# A minibinder against a DUF306 domain-containing protein

A tyrosine on a loop is the most distinctive residue of this site on a DUF306 domain-containing protein. Beside it run strands that offer small residues, notably glycine and alanine, along with a few charged side chains, while another loop presents a glutamine. The binder, 76 residues long, faces this surface with two helices and the loop that joins them.

Target sequence: MKSLQSIPTFVFLCLFLFSACSSEPIQLSDYDWKVTQLAGSNAPKAKLESLTLEFKEGQEIGGFAGCNEFRGGATYNQQQIKFSTLYTNNQSCEDAALERIYLKNLESSVNYIYNANKLVMQDQSGNILVELEKL

Starting binder: QNQNQQMSGQEQEEERRLRHEFSQMYYFQKFQEWEEEMRQQGGGMPTMEQFERMMKTARENFEPAFQEYLREYRAQ

Backbone model:
Amino acid sequence: MKSLQSIPTFVFLCLFLFSACSSEPIQLSDYDWKVTQLAGSNAPKAKLESLTLEFKEGQEIGGFAGCNEFRGGATYNQQQIKFSTLYTNNQSCEDAALERIYLKNLESSVNYIYNANKLVMQDQSGNILVELEKL
Amino acid sequence: QNQNQQMSGQEQEEERRLRHEFSQMYYFQKFQEWEEEMRQQGGGMPTMEQFERMMKTARENFEPAFQEYLREYRAQ
Repeated sequence: MKSLQSIPTFVFLCLFLFSACSSEPIQLSDYDWKVTQLAGSNAPKAKLESLTLEFKEGQEIGGFAGCNEFRGGATYNQQQIKFSTLYTNNQSCEDAALERIYLKNLESSVNYIYNANKLVMQDQSGNILVELEKL
Repeated sequence: QNQNQQMSGQEQEEERRLRHEFSQMYYFQKFQEWEEEMRQQGGGMPTMEQFERMMKTARENFEPAFQEYLREYRAQ
């Protein structure tokens, strides 16, 4: 009683999606990351590269923010990322302004794109907030 | 015998995928609940130690929550 013509074409289409992606697939938690560009900062590249982002167990994240290590959470799929509030021990140093920019930009991120070893985090409007690369 | 108790390779891969997907949903909800709770309390700013304690509790509760999710998934 069942008709083979009821098998929908959508199955065939799903099998051919390999060339539709403009961003390369990436498992963010497979790597540690360093900052290469930071919106709102004119710090030298060498200083930016001391800032890190590390993925930990249980969707926890951390890294070095310039003066302090930081901790928080992040959830993500292949296109979107959302950071929780990020926490430090609030020690001040020469790079405190840089630290505030970095953490604020992470907390404002809603999307990411990965291509050619460049991880780009963006706000809701598509503005680039942070660029990172693998360590 | 224990033939019905062994998972196939396909079932093991499915469980790994489901665990990863559930982890994202589970922790996203925990972060939202935490931030809402902090907002409603109106208290001072949360500390790193308070956040880490919440995360410890969330991790301890993860496996029971995942097993319940998996049971419901397989009952569909």

All structures and changes in binding described here are computed predictions, not measurements. The mutants form a ranked series, each made from and compared with the working design, the best binder up to that point. Edits always refer to binder positions.

Mutant 1. The Y27Q and R59E mutant, modelled in complex with the target, appears to be a far weaker binder. In the starting design, Tyr27 of helix 1 rests against target Gly58 and Gln59, and Arg59 of helix 2 forms a salt bridge with target Glu60. The mutant cannot be placed reliably. Losing the ring and setting an acid opposite an acid could both be costly.

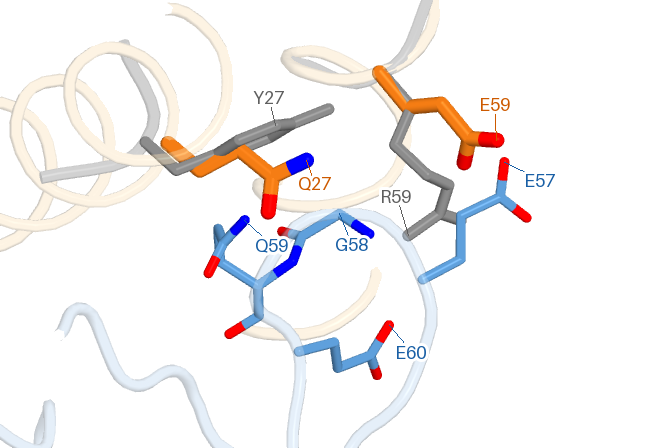
Y27Q and R59E, overlaid on the earlier pose near target Gly58, Gln59 and Glu60, with old side chains gray, new ones orange and target residues blue. In every panel, a dashed line is a polar contact in that particular model; the text goes by what most predictions agree on, which may be fewer bonds.

Mutant 2. M48E and E49P, placed in the working design, shift predicted binding unfavorably. Met48 of helix 2 lies against target Arg71, Tyr87, Thr88 and Asn89. Glutamate keeps the tyrosine contact and pairs with the arginine, but gives up the other two. Binder Glu35 also trades its hydrogen bond to the target Thr85 backbone for a salt bridge with target Lys82. Position 49 has no lasting contact in either form, though proline may strain the helix.

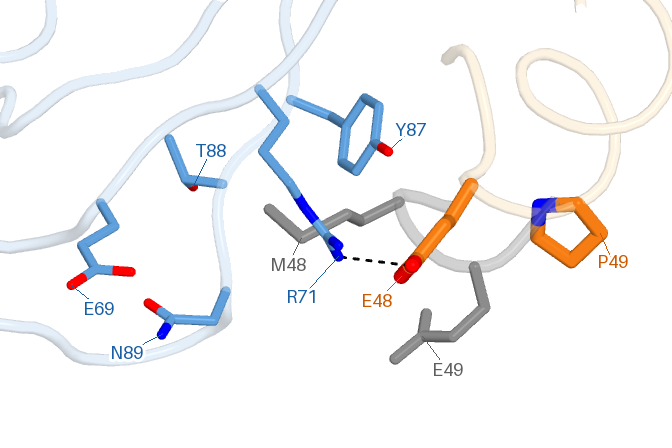
M48E and E49P, with target Arg71, Tyr87, Thr88 and Asn89.

Mutant 3. With T47W and R59W introduced, predicted affinity falls sharply. Thr47, in the binder's loop, only grazes target Tyr87, whereas binder Arg59 supplies a positive charge to target Glu60 that tryptophan cannot. No dependable arrangement emerges for the mutant, so the lost charge and the added bulk both remain possible causes.

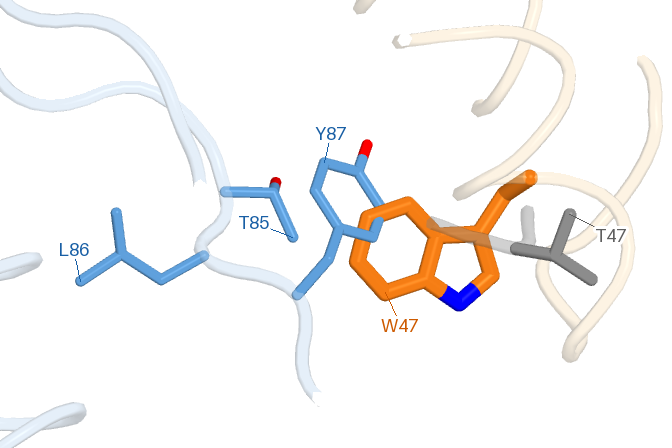
T47W, overlaid on the earlier pose near target Thr85, Leu86 and Tyr87.

Mutant 4. The effect of M48E alone is to reduce predicted engagement of the target. The glutamate is therefore unfavorable even without the neighboring proline. Its contacts are uncertain here, but a carboxylate is costly to strip of water and probably a poor substitute for methionine between target Arg71 and Tyr87.

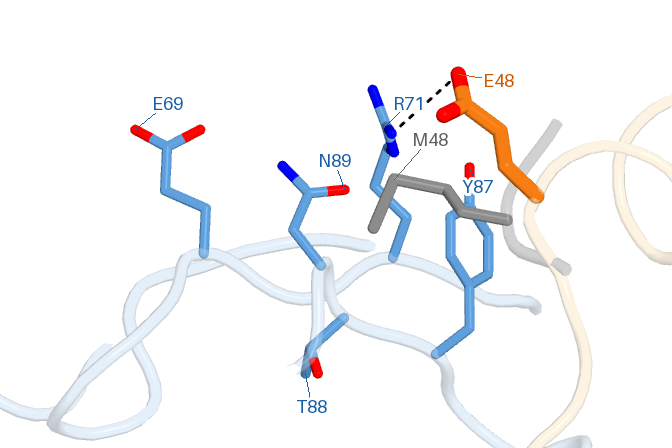
M48E, with target Glu69, Arg71 and Tyr87.

Mutant 5. The M48T mutant is modelled as a weaker binder. Its position on the target is unresolved, but short, branched threonine is unlikely to span the surface from target Arg71 to Asn89. Since charged and neutral replacements both lose ground, methionine's flexible, nonpolar reach seems to matter.

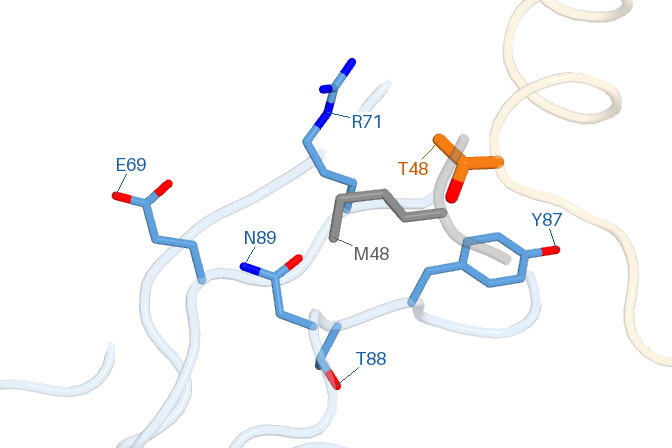
M48T, with target Arg71, Tyr87, Thr88 and Asn89.

Mutant 6. Placing S23H and F51E in the working design moves predicted binding strongly for the worse. Ser23 of helix 1 hydrogen-bonds to target Gln59, and Phe51 of helix 2 covers target Gly72 and Tyr87. The mutant yields no trustworthy complex. Burying a charge in place of a ring is a plausible cause, although the histidine may contribute.

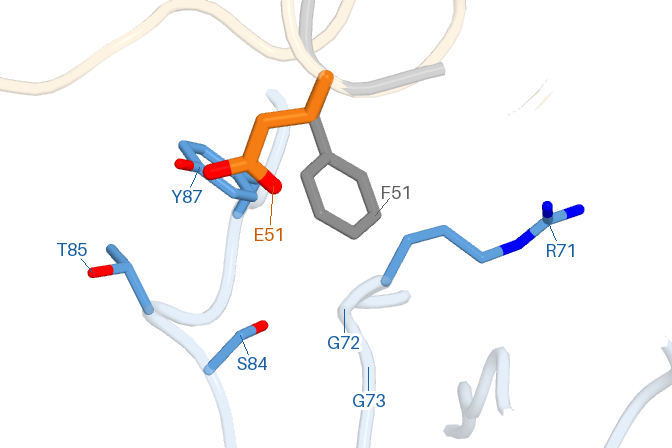
F51E, overlaid on the earlier pose near target Arg71, Gly72 and Tyr87.

Mutant 7. With E35Y introduced, computed affinity drops steeply. Glu35 of helix 1 accepts a hydrogen bond from the backbone of target Thr85. The tyrosine's contacts cannot be assigned, but its bulky ring may fit poorly where a carboxylate meets the target's main chain. The starting binder remains the working design.

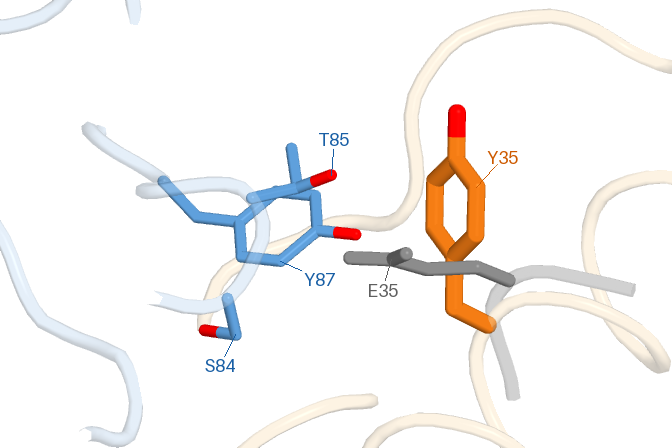
E35Y, with target Ser84, Thr85 and Tyr87.

Mutant 8. Under Q24N, predicted engagement improves relative to the working design. Gln24 of helix 1 hydrogen-bonds to target Gln59 and the backbone of target Tyr76. Asparagine, one methylene shorter, keeps both bonds and also settles against target Thr75, although binder Phe28 loses contact with target Lys82. The shorter amide presumably allows a closer fit. Q24N is carried forward.

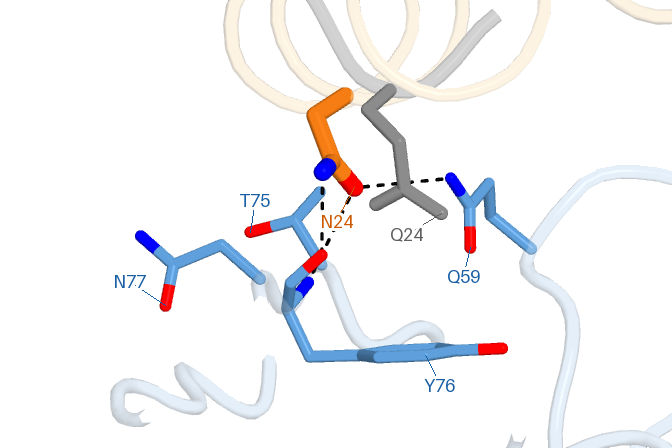
Q24N, with target Gln59, Thr75 and Tyr76.

Mutant 9. The P46T mutant, modelled with the target, seems to bind more weakly. Pro46 in the binder's loop leans on target Tyr87, while threonine finds no stable partner. Binder Thr47 takes up contact with that tyrosine, but binder Trp34 loses its hydrogen bond to it and binder Phe51 its packing. Proline's rigid ring may organize the side chains that surround the tyrosine.

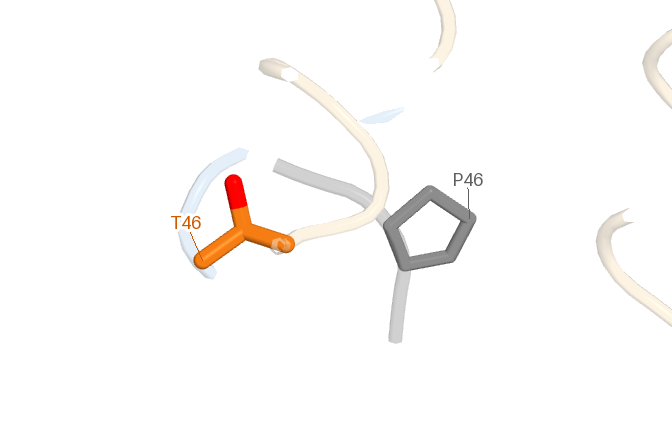
P46T, with the old binder overlaid on the new pose and no target residue near enough to draw.

Mutant 10. Q10G and E52Q together shift predicted binding favorably. Glu52 of helix 2 forms a salt bridge with target Arg71 but also sits near the like charge of target Glu60. Glutamine gives up the bridge, escapes the repulsion and still lies against the arginine. That trade may explain the gain, though the edit at position 10, which has no persistent target contact, is not tested separately. Both edits are kept.

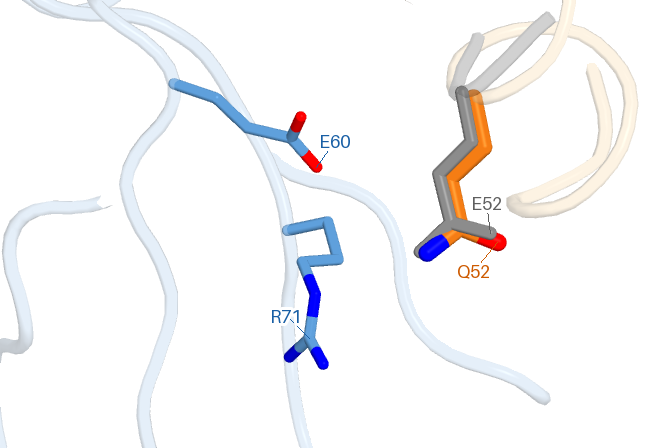
E52Q, with target Glu60 and Arg71.

Mutant 11. With F51V in place, expected affinity falls a long way. Binder Phe51 spans target Arg71, Gly72 and Tyr87 in the working design, and the mutant has no well-defined placement. Valine is nonpolar too, so hydrophobicity alone seems insufficient. A large ring is probably needed to fill the space above a glycine.

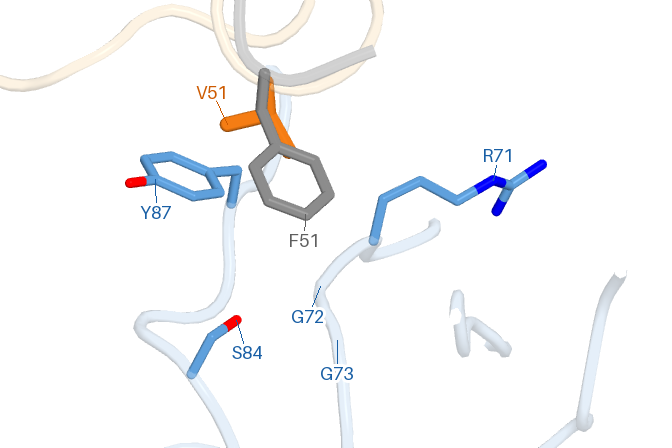
F51V, overlaid on the earlier pose near target Arg71, Gly72 and Tyr87.

Mutant 12. The effect of E35D is reduced engagement in the model. Binder Glu35 hydrogen-bonds to both the backbone and side chain of target Thr85, whereas aspartate only brushes target Thr85 and Tyr87. Binder Gln52 also parts from target Arg71. The charge is unchanged, which points to reach as the missing property.

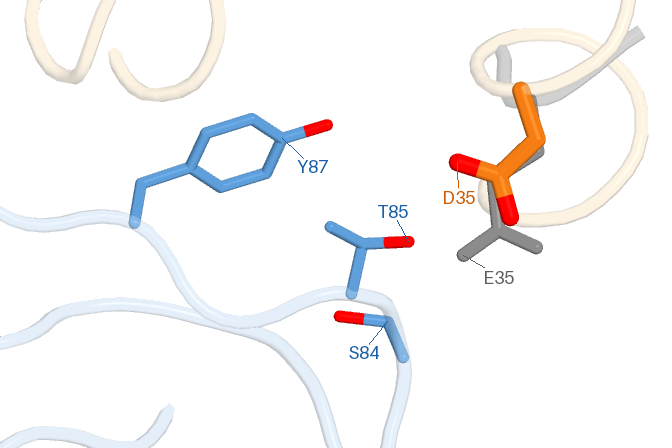
E35D, with target Ser84, Thr85 and Tyr87.

Mutant 13. The N24D mutant is predicted to be a much weaker binder. Aspartate retains the hydrogen bond to target Gln59 but loses the Thr75 contact and the bond to the Tyr76 backbone. Binder Gln52 again leaves target Arg71. Asparagine and aspartate are nearly identical in shape, so the loss likely reflects the missing hydrogen-bond donor, the new charge, or both.

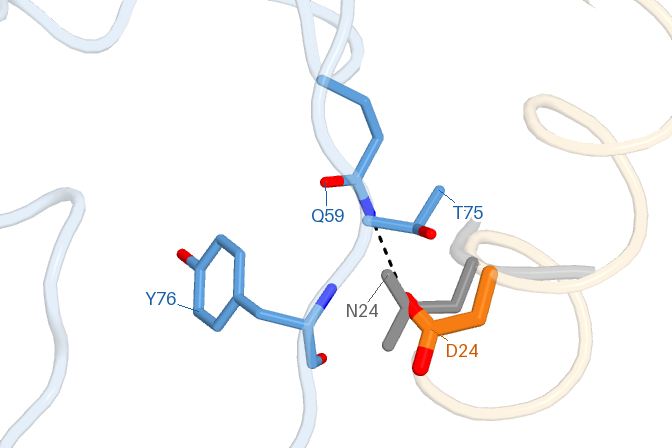
N24D, with target Gln59, Thr75 and Tyr76.

Mutant 14. F31I, placed in the working design, moves predicted binding for the better. Phe31 of helix 1 covers target Gly73, Ala74 and Ser84, and isoleucine keeps only the serine. Binder Met48 gains contact with target Glu69, and binder Phe51 with target Glu60. Binder Glu35 replaces Trp34 as hydrogen-bond partner to target Tyr87, releasing the target Thr85 backbone. The local contacts do not explain the gain, but the smaller side chain may let helix 2 settle. F31I is retained.

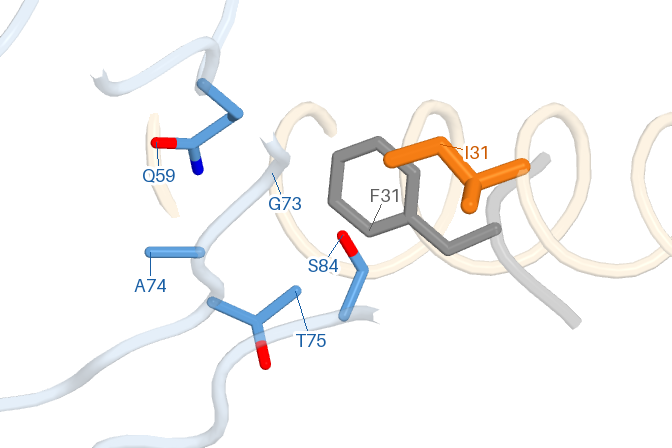
F31I, with target Gly73, Ala74 and Ser84.

Mutant 15. With N24Y and W34V introduced, predicted affinity falls. Binder Tyr24 spreads over target Thr75, Tyr76, Asn77, Gln80 and Ile81 but makes neither of asparagine's hydrogen bonds. Val34 of helix 1 lacks tryptophan's contact with target Tyr87. The binder shifts, and its Ser23 and Tyr27 let go of target Gln59 and Gly58, respectively. The broader packing apparently fails to repay these losses, which cannot be assigned to one edit.

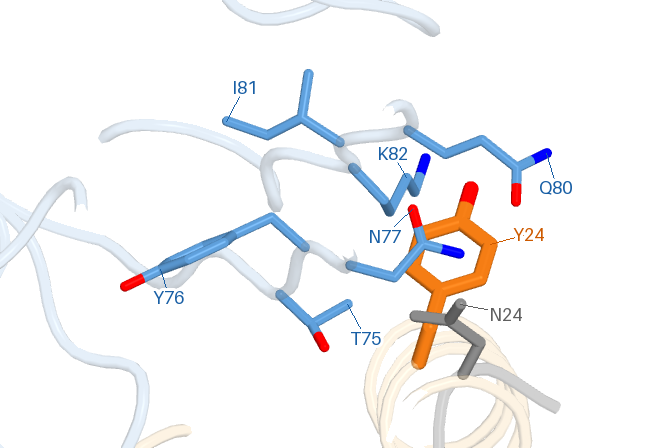
N24Y, with the old binder overlaid on the new pose near target Thr75, Tyr76, Asn77, Gln80 and Ile81.

Mutant 16. Under S23T and M25I, computed engagement improves. Both new side chains, on helix 1, only skim target Gln59. Before, binder Ser23 hydrogen-bonds to it and binder Met25 has no regular target contact. The glutamine now bonds to the binder's backbone at Asn24, Tyr27 and Phe28, while the Asn24 side chain loses its contacts with target Gln59 and Thr75. The main-chain bonds may account for the gain, but neither edit is isolated. Both are carried forward.

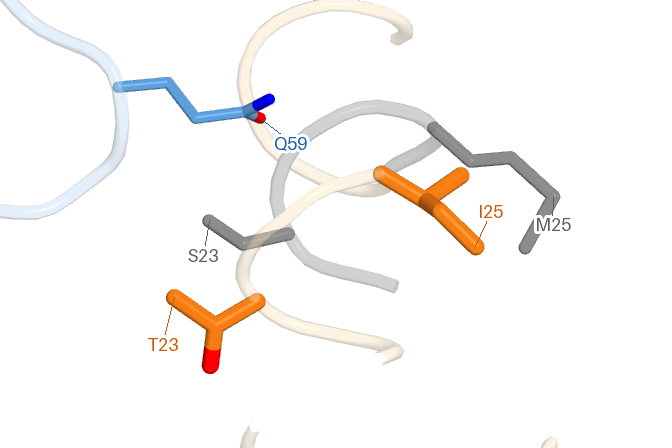
S23T and M25I, with target Gln59.

Mutant 17. The F28L and P46V mutant, modelled on the target, appears to bind far more weakly. Phe28 of helix 1 now covers target Gly73 to Thr75 and Lys82 to Ser84, whereas leucine scarcely reaches Thr75 and Lys82. The backbone bonds from binder Asn24 and Tyr27 to target Gln59 also disappear. Binder Val46 preserves contact with target Tyr87, so the lost ring is the likelier cause, though mutant 9 suggests that removing the proline can cost something too.

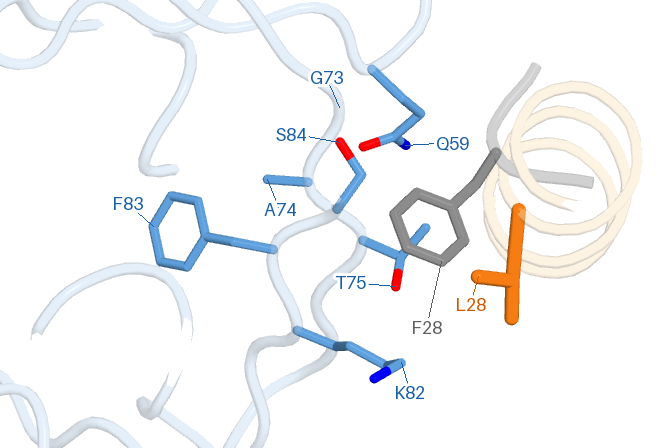
F28L, with target Gly73, Ala74, Thr75, Lys82, Phe83 and Ser84.

The best design overall is mutant 16, which carries Q10G, S23T, Q24N, M25I, F31I and E52Q. Its predicted binding is far better than that of the start, and its interface is modelled with confidence.

Final binder: QNQNQQMSGGEQEEERRLRHEFTNIYYFQKIQEWEEEMRQQGGGMPTMEQFQRMMKTARENFEPAFQEYLREYRAQ

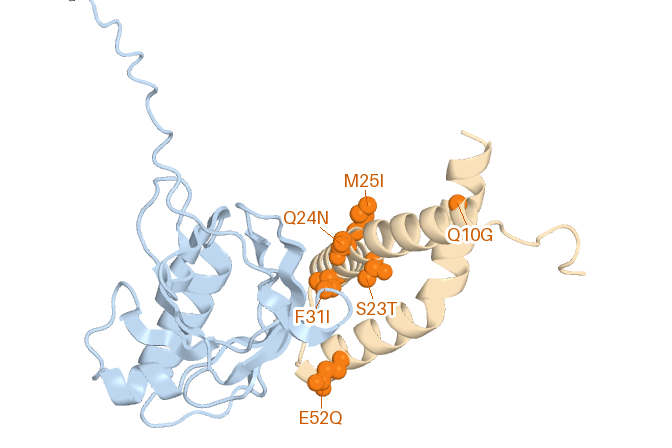
The whole final complex, with the target pale blue, the binder pale orange and side chains that differ from the start as orange spheres.

The predictions favor a binder that surrounds target Tyr87 with largely nonpolar side chains, here Trp34, Met45, Pro46, Met48 and Phe51. Binder position 48 suits a long, flexible residue and position 46 a proline. Aromatic rings at binder positions 28 and 51 cover the small residues of the target strands, and Tyr27 covers target Gly58 and Gln59, while position 31 does better with isoleucine than with phenylalanine.

Among the binder's polar positions, the predictions favor a short, neutral amide at 24 near target Gln59, an acid with glutamate's reach at 35 for target Thr85 and Tyr87, and, on the evidence of paired edits, arginine at 59 and a neutral residue at 52 near target Glu60. They disfavor acids at binder positions 24, 48, 51 and 59, smaller side chains in place of the rings at 27, 28, 34 and 51, and a shorter or bulkier residue at 35, although several of these warnings also rest on paired edits.